# Antibody swaps against a bacterial nuclear transport factor 2 family protein

The target is a bacterial nuclear transport factor 2 family protein.

Target sequence: MVNNDSSLESLVARFLQALANKDAAGVEALFADEIDWFVPGHPDLPWTGARSKGSQVAEYFHTMWPHFDSDKSSVQLDKLVLSGEDAVIFATFAHTARSTGRSFVTPAVLHLVAADGEFVRMHLSEDTEAVARAFFD

Starting antibody Fv, with heavy (HC) and light (LC) chains each numbered sequentially: VH: QVQLVQSGAEVKKPGASVKVSCKGSGYTKSIIFIHWVRQAPGQRLEWIGEILFDGEDKRYNQKFKGRVTLTVDISASTAYMELSSLRSEDTAVYYCARVNLFYGDSDIWGQGTLVTVSS VL: DVVMTQSPLSLPVTPGEPASISCRSSQSLDGWLYLDLLNWYLQKPGQSPQLLIYGASNRASGVPDRFSGSGSGTDFTLKISRVEAEDVGVYYCMQFLNSPWTFGQGTKVEIK

A model of the two together, with the target as the first chain:
Amino acid sequence: MVNNDSSLESLVARFLQALANKDAAGVEALFADEIDWFVPGHPDLPWTGARSKGSQVAEYFHTMWPHFDSDKSSVQLDKLVLSGEDAVIFATFAHTARSTGRSFVTPAVLHLVAADGEFVRMHLSEDTEAVARAFFD
Amino acid sequence: QVQLVQSGAEVKKPGASVKVSCKGSGYTKSIIFIHWVRQAPGQRLEWIGEILFDGEDKRYNQKFKGRVTLTVDISASTAYMELSSLRSEDTAVYYCARVNLFYGDSDIWGQGTLVTVSS
Amino acid sequence: DVVMTQSPLSLPVTPGEPASISCRSSQSLDGWLYLDLLNWYLQKPGQSPQLLIYGASNRASGVPDRFSGSGSGTDFTLKISRVEAEDVGVYYCMQFLNSPWTFGQGTKVEIK
Repeated sequence: MVNNDSSLESLVARFLQALANKDAAGVEALFADEIDWFVPGHPDLPWTGARSKGSQVAEYFHTMWPHFDSDKSSVQLDKLVLSGEDAVIFATFAHTARSTGRSFVTPAVLHLVAADGEFVRMHLSEDTEAVARAFFD
Repeated sequence: QVQLVQSGAEVKKPGASVKVSCKGSGYTKSIIFIHWVRQAPGQRLEWIGEILFDGEDKRYNQKFKGRVTLTVDISASTAYMELSSLRSEDTAVYYCARVNLFYGDSDIWGQGTLVTVSS
Repeated sequence: DVVMTQSPLSLPVTPGEPASISCRSSQSLDGWLYLDLLNWYLQKPGQSPQLLIYGASNRASGVPDRFSGSGSGTDFTLKISRVEAEDVGVYYCMQFLNSPWTFGQGTKVEIK
């Protein structure tokens, strides 16, 4: 049995390490079977929108990653706020759209909610106009 | 500027254990990893493992798994590394390093602890 | 384990001249969270290691402008635009994409 007493701090640390290693399965393993996942953005961007099952988490990354030039991507972690079962990660994303070669920088906020040692919610907020301009302008 | 202060040098016999401490103050609202690294005489730096400062999440270099235990005493702001079944090749300077994942100063290293294993 | 290979292993320099250190990894260090999961450290004589460059190209707080990092994928470079006497020591690259985290052999920079 994997540690059921995982602290919110430990869950967030595992989440960030899995992301850093591009370990989509490792990220997915941190989520419950039923989740509230949302990534905003232009509907023609195939990774955006809502997901309701933990089994869909790895698919998000495998859908999203090929659209960016990974050699020109960075994430700066600006601040973490923990309150109860909520974790809010403030970050700055810098990416380049592979299809156009255009780059963007956006502030990003990830809101994670945990229950019973697993994440049940991930909501991203970012500058969707900046992202859309990079892909469609 | 926060500093990490490690326990003093140790001389041990083969087969013994050593426990090195690493004390510092941390900003309590950030995720902090304590890394342990050693450097044998004339050798490159070698990563031993890491522990999240809440004590719950640990990763070990497989080379040392089974012989190394990492722990944290949160109330004392102190991390510990215990290495058992010591051998002469474990003679090294052992470092702790504190990593804050968030923007700004990310690494602070302790002064090092010499562990000498001799018969 | 990811093998990190530095070149040169010894680098005698004249103060005021540039220096360049190469680091190559046995596999790509491409990571989502940071551009490349490679750091550079300086270990001055008798001291613990100090972070110089994180994420391949970002100077750590308090590191002089004469230090710069570049590269991506498997090939990385640390440059010192004008070496000063205080820059002597052993320089290490380190990858932290894969466990175990591994260091290069070190490059000893010394005044000739």

All structures and binding effects here are computed, and it would take experiments to confirm them.

## Step 1

What does HC D54N, in CDR-H2, do to the starting design?

Result: It scores above the start and becomes the running best. The aspartate hydrogen-bonds to target S7 but lies near target E9, another negative charge. Asparagine keeps that bond and adds one to target S10, as does HC E56. Less repulsion and the added bonds probably explain the gain.

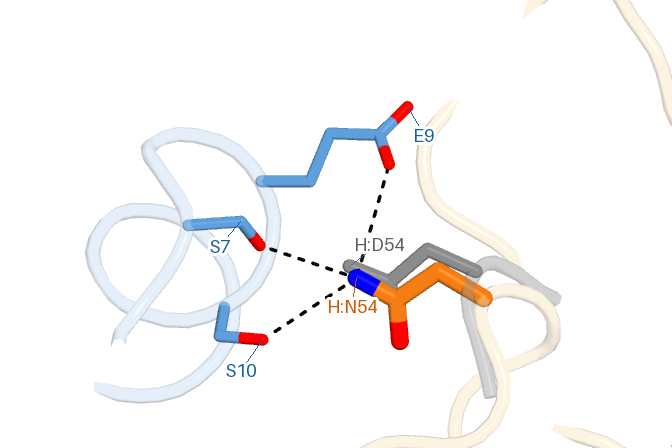
HC D54N beside target S7, E9 and S10, with the old side chain gray, the new one orange and target residues blue. These views use one predicted model apiece and draw its polar contacts as dashes; the text goes by what most predictions agree on, which may be fewer bonds.

## Step 2

How does HC D57E in CDR-H2 fare alongside HC F102M in CDR-H3?

Result: The pair comes out ahead in the prediction, and both swaps are kept. Glutamate rests against target S10 and R14, without aspartate's hydrogen bond and salt bridge. Where phenylalanine touches target L16 and L77, flexible methionine follows the strand along L77, K79 and L80. This step alone cannot divide the credit.

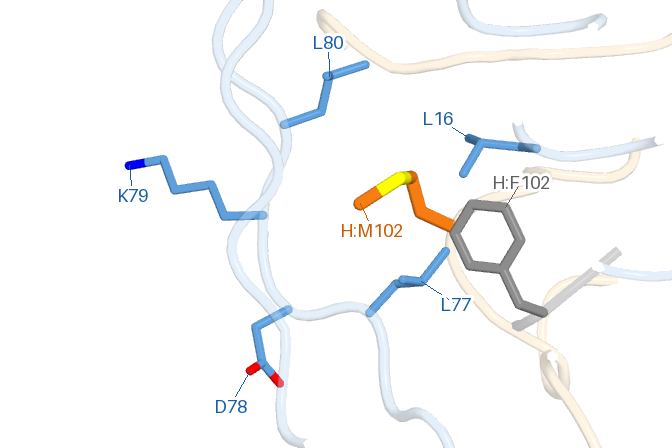
HC F102M near target L16, L77, K79 and L80, with the old binder laid onto the new pose.

## Step 3

What if HC M102F is combined with LC S99N in CDR-L3?

Result: The calculation disfavors the combination, so the running best stands. Phenylalanine adds target L16 and I89 to its position's contacts, but neighboring HC L101 loses target A13 and Q17. Neither residue at LC 99 touches the target steadily, which points tentatively to the heavy-chain swap.

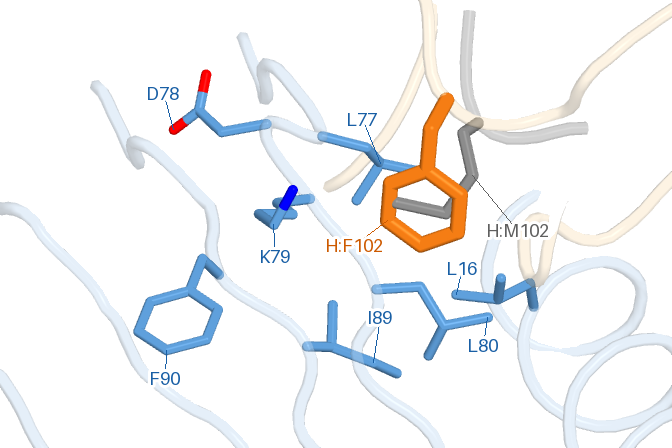
HC M102F among target L16, L77, K79, L80 and I89.

## Step 4

What follows from HC I31P in CDR-H1 together with HC E57D?

Result: This variant scores far below the running best and is dropped. The isoleucine it replaces nestles among target E9, V12, A13 and L80. Proline could shrink that contact or bend the loop, but the variant cannot be placed reliably, leaving each swap's role uncertain.

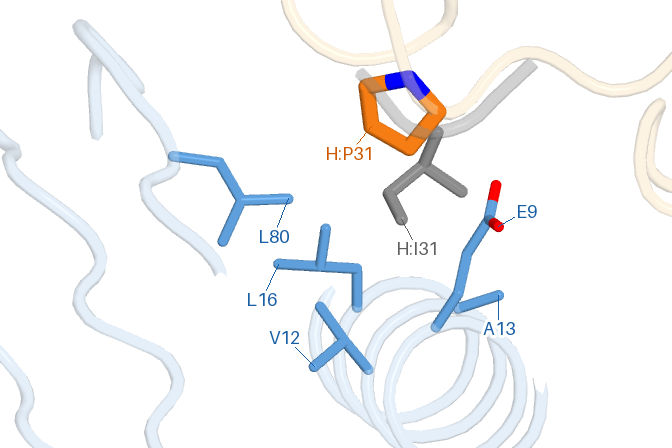
HC I31P laid onto the earlier pose, near target E9, V12, A13 and L80.

## Step 5

What does HC M102F do by itself?

Result: It comes out behind in the prediction, and methionine stays. The ring again reaches target L16 and I89, while HC F33 and HC E50 lose target Q17, and HC L101 loses target A13. A rigid ring may gain its contacts at the expense of the neighbors' fit along the helix.

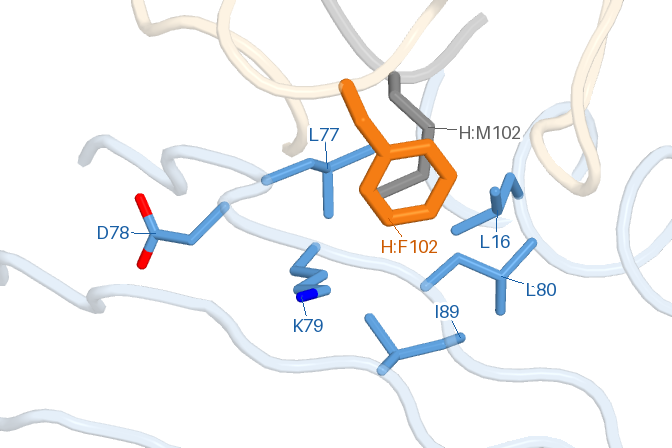
HC M102F beside target L16, L77, L80 and I89.

## Step 6

How do HC E57Y and the CDR-L3 swap LC L97S affect the design?

Result: They are predicted to be very damaging, and neither is kept. In the running best, the glutamate lies against target S10 and R14, and the leucine against target N21. Losing a negative charge near arginine could matter, as could shortening the leucine, but there is no dependable model of the complex to check.

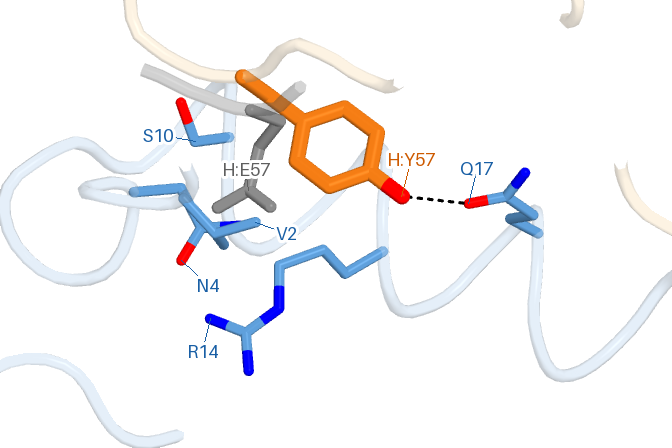
HC E57Y with target S10, R14 and Q17.

## Step 7

Where does HC E56R in CDR-H2 land when paired with HC M102F?

Result: It scores far below the running best and is set aside. Glutamate touches target S6 and hydrogen-bonds to S10, whereas arginine only grazes that area. Phenylalanine adds target L16 as HC L101 loses target Q17. The drop exceeds that of HC M102F alone, suggesting that the charge reversal has its own cost here.

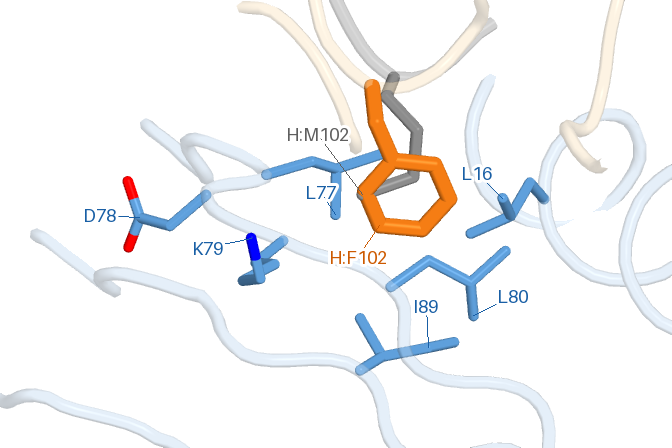
HC M102F against target L16, L77, K79 and L80.

## Step 8

What happens when LC W32Y in CDR-L1 accompanies HC M102F?

Result: The calculation strongly disfavors this pair, and the running best is unchanged. Tryptophan spans target L19, M64, W65 and V75. The smaller tyrosine loses M64 and W65, and its backbone hydrogen bond shifts from target A20 to V75. Phenylalanine makes the same contacts as in step 5, so the tryptophan's lost reach plausibly explains the deeper drop.

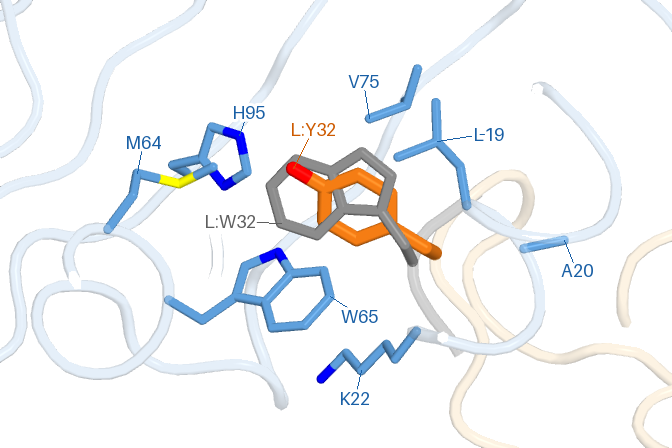
LC W32Y among target L19, A20, M64, W65 and V75.

## Step 9

What comes of two CDR-H1 swaps, HC Y27K and HC F33L?

Result: They come out far behind in the prediction and are discarded. Beforehand, the tyrosine only brushes target E9, while the phenylalanine covers target A13 and Q17. Losing that flat ring against the helix is a possible cause, though the variant has no trustworthy pose.

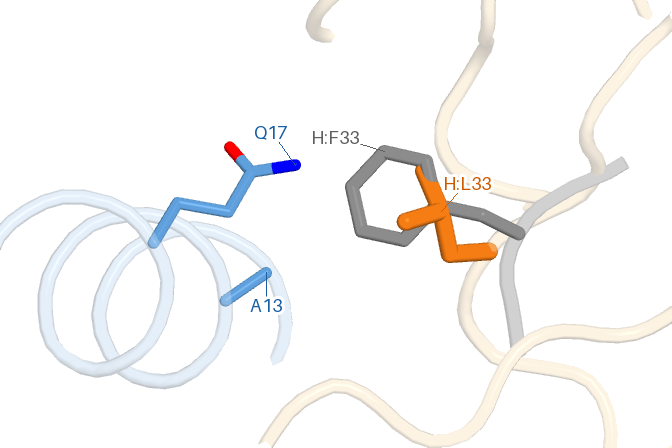
HC F33L next to target A13 and Q17.

## Step 10

How does the design respond to HC L101R in CDR-H3 and LC G31M in CDR-L1?

Result: The predicted damage is large, so neither swap carries forward. The leucine sits on target A13, L16 and Q17, a partly nonpolar patch that may suit arginine poorly. The glycine skims target A20 and K22, perhaps with little room for methionine. Both ideas are conjecture, since the variant's placement is uncertain.

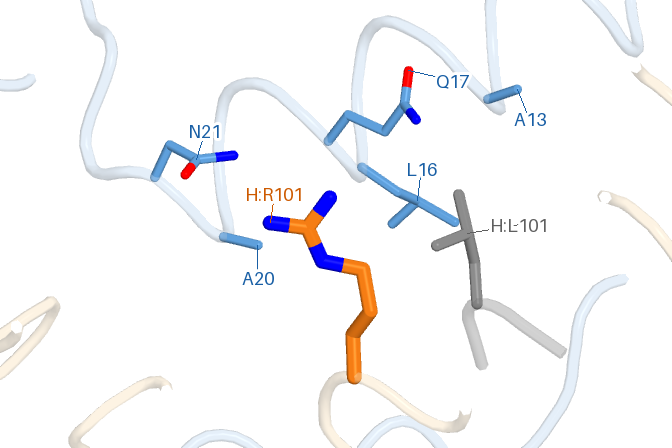
HC L101R laid onto the earlier pose, by target A13, L16 and Q17.

## Step 11

What is the effect of LC L35G in CDR-L1 with LC S99N?

Result: The calculation favors this pair, which joins the running best. Glycine gives up leucine's contact with target S73, and LC 99 still has no steady partner. LC L33 gains target L16 and LC Y34 gains target A20, while LC L37 loses A20 and LC L97 loses target N21. Glycine may let the loop settle differently, but its effect is not isolated.

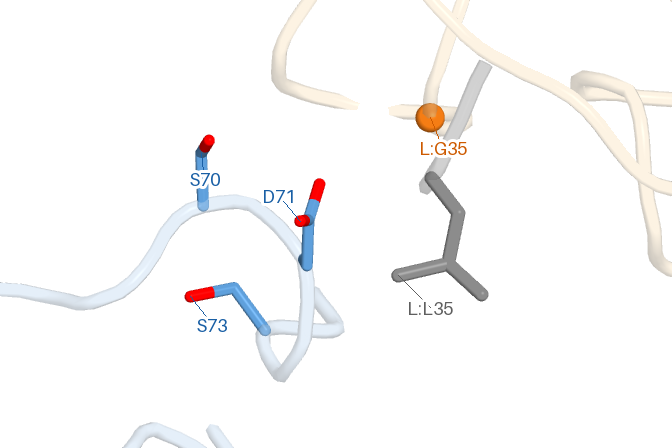
LC L35G near target S70, D71 and S73.

## Step 12

How do HC I31L, HC R59D in CDR-H2 and LC L33I in CDR-L1 act together?

Result: They are predicted to be tolerated, scoring about level with the running best, which stays. HC L31 keeps isoleucine's contacts and adds a backbone hydrogen bond to target E9. HC D59 loses arginine's bond to target Q17, and LC I33 loses target L16 but holds the rest of its patch. These effects may be small or may cancel.

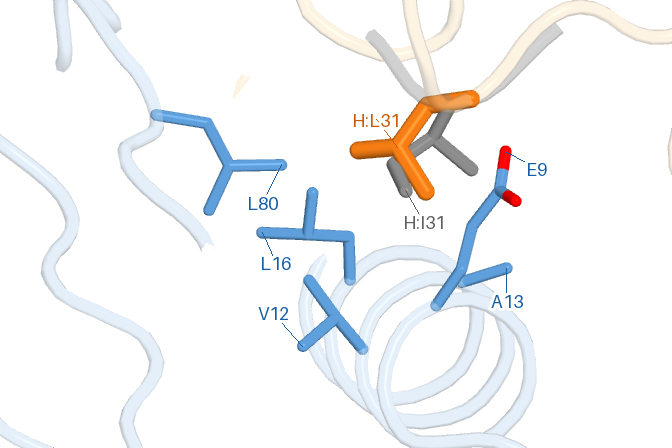
HC I31L among target E9, V12, A13 and L80.

## Step 13

What about three adjacent swaps, LC G31S, LC W32M and LC L33T?

Result: The trio scores far below the running best and is not retained. The original tryptophan and leucine together cover a largely hydrophobic surface including target L16, L19, A20, W65, V75 and L77. Smaller or more polar residues probably cover it poorly, although no reliable pose emerges to show this.

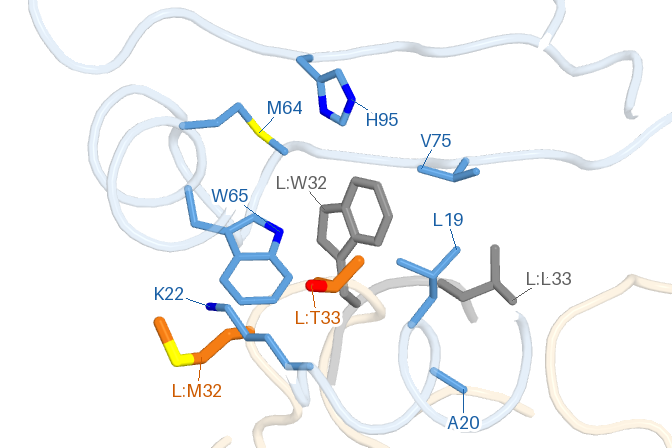
LC W32M and LC L33T laid onto the earlier pose, near target L19, A20, W65 and V75.

## Step 14

What do HC Y103D and HC G104L in CDR-H3 do with LC F96S in CDR-L3?

Result: The set is predicted to be advantageous and enters the running best. HC 103 loses its faint contact with target L77 and D78, HC 104 has no steady contact either way, and LC 96 still just grazes target N21. Elsewhere, LC L37 and LC L97 regain target A20 and N21 respectively, while HC L101 loses target A13 and LC W32 loses target V75. These contacts do not clearly explain the gain.

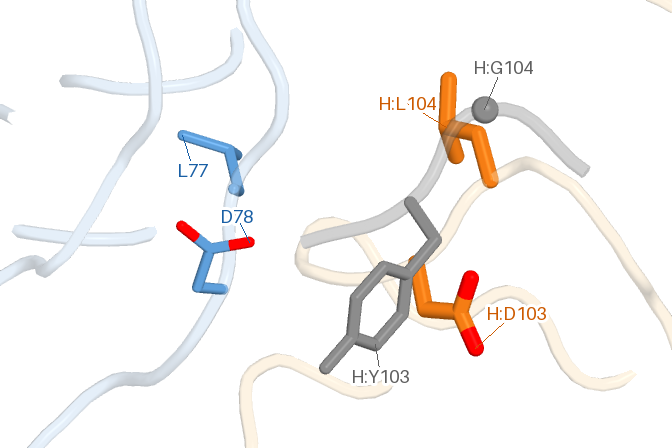
HC Y103D and HC G104L beside target L77 and D78.

## Step 15

How does the combination of HC E56R, HC E57D and HC M102F compare?

Result: It comes out behind the running best in the prediction and is dropped. Aspartate forms a salt bridge with target R14 and a hydrogen bond to S10, and phenylalanine adds target L16 and I89. However, HC 56 loses its bond to target S10, and HC E50 and HC L101 both lose target Q17. The losses appear to outweigh the additions.

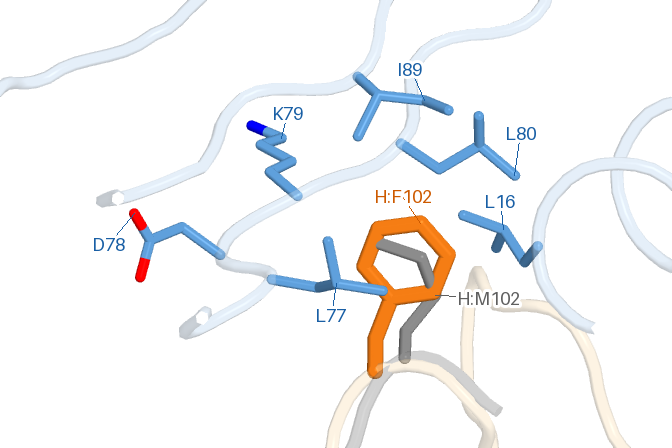
HC M102F with target L16, L77, K79, L80 and I89.

## What does this target want from a binder?

The best design overall comes from step 14 and scores far above the start. It carries HC D54N, D57E, F102M, Y103D and G104L, plus LC L35G, F96S and S99N.

Final sequence: VH: QVQLVQSGAEVKKPGASVKVSCKGSGYTKSIIFIHWVRQAPGQRLEWIGEILFNGEEKRYNQKFKGRVTLTVDISASTAYMELSSLRSEDTAVYYCARVNLMDLDSDIWGQGTLVTVSS VL: DVVMTQSPLSLPVTPGEPASISCRSSQSLDGWLYGDLLNWYLQKPGQSPQLLIYGASNRASGVPDRFSGSGSGTDFTLKISRVEAEDVGVYYCMQSLNNPWTFGQGTKVEIK

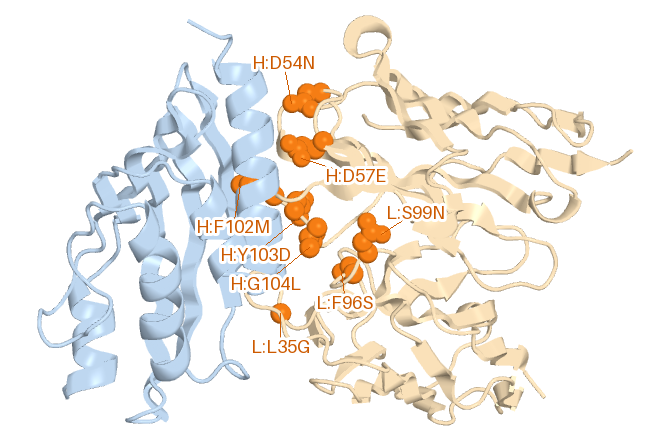
The final complex, with the target pale blue, the binder pale orange and side chains that differ from the start as orange spheres.

The predictions favor hydrophobic coverage of the target helix around A13 to A20 and the strand from V75 to L80. HC I31, F33, L101 and M102 supply it, along with LC W32 and L33. The clearest preference is for flexible methionine over phenylalanine at HC 102. Grouped swaps suggest keeping tryptophan at LC 32, an aromatic ring at HC 33, and aliphatic side chains at HC 31, HC 101, LC 33 and LC 97.

Around that core, the calculation favors neutral asparagine at HC 54 near target E9, and apparently glutamate at HC 56 to bond with target S10. HC E50 and R59 hydrogen-bond to target Q17, HC E57 lies against target R14, and LC D30 pairs with target K22.

The predictions argue against placing an acid at HC 54 and, less certainly, against proline, charge or smaller side chains in the hydrophobic core. They also disfavor extra bulk at HC 102, which adds contacts locally while its neighbors lose theirs with target A13 or Q17.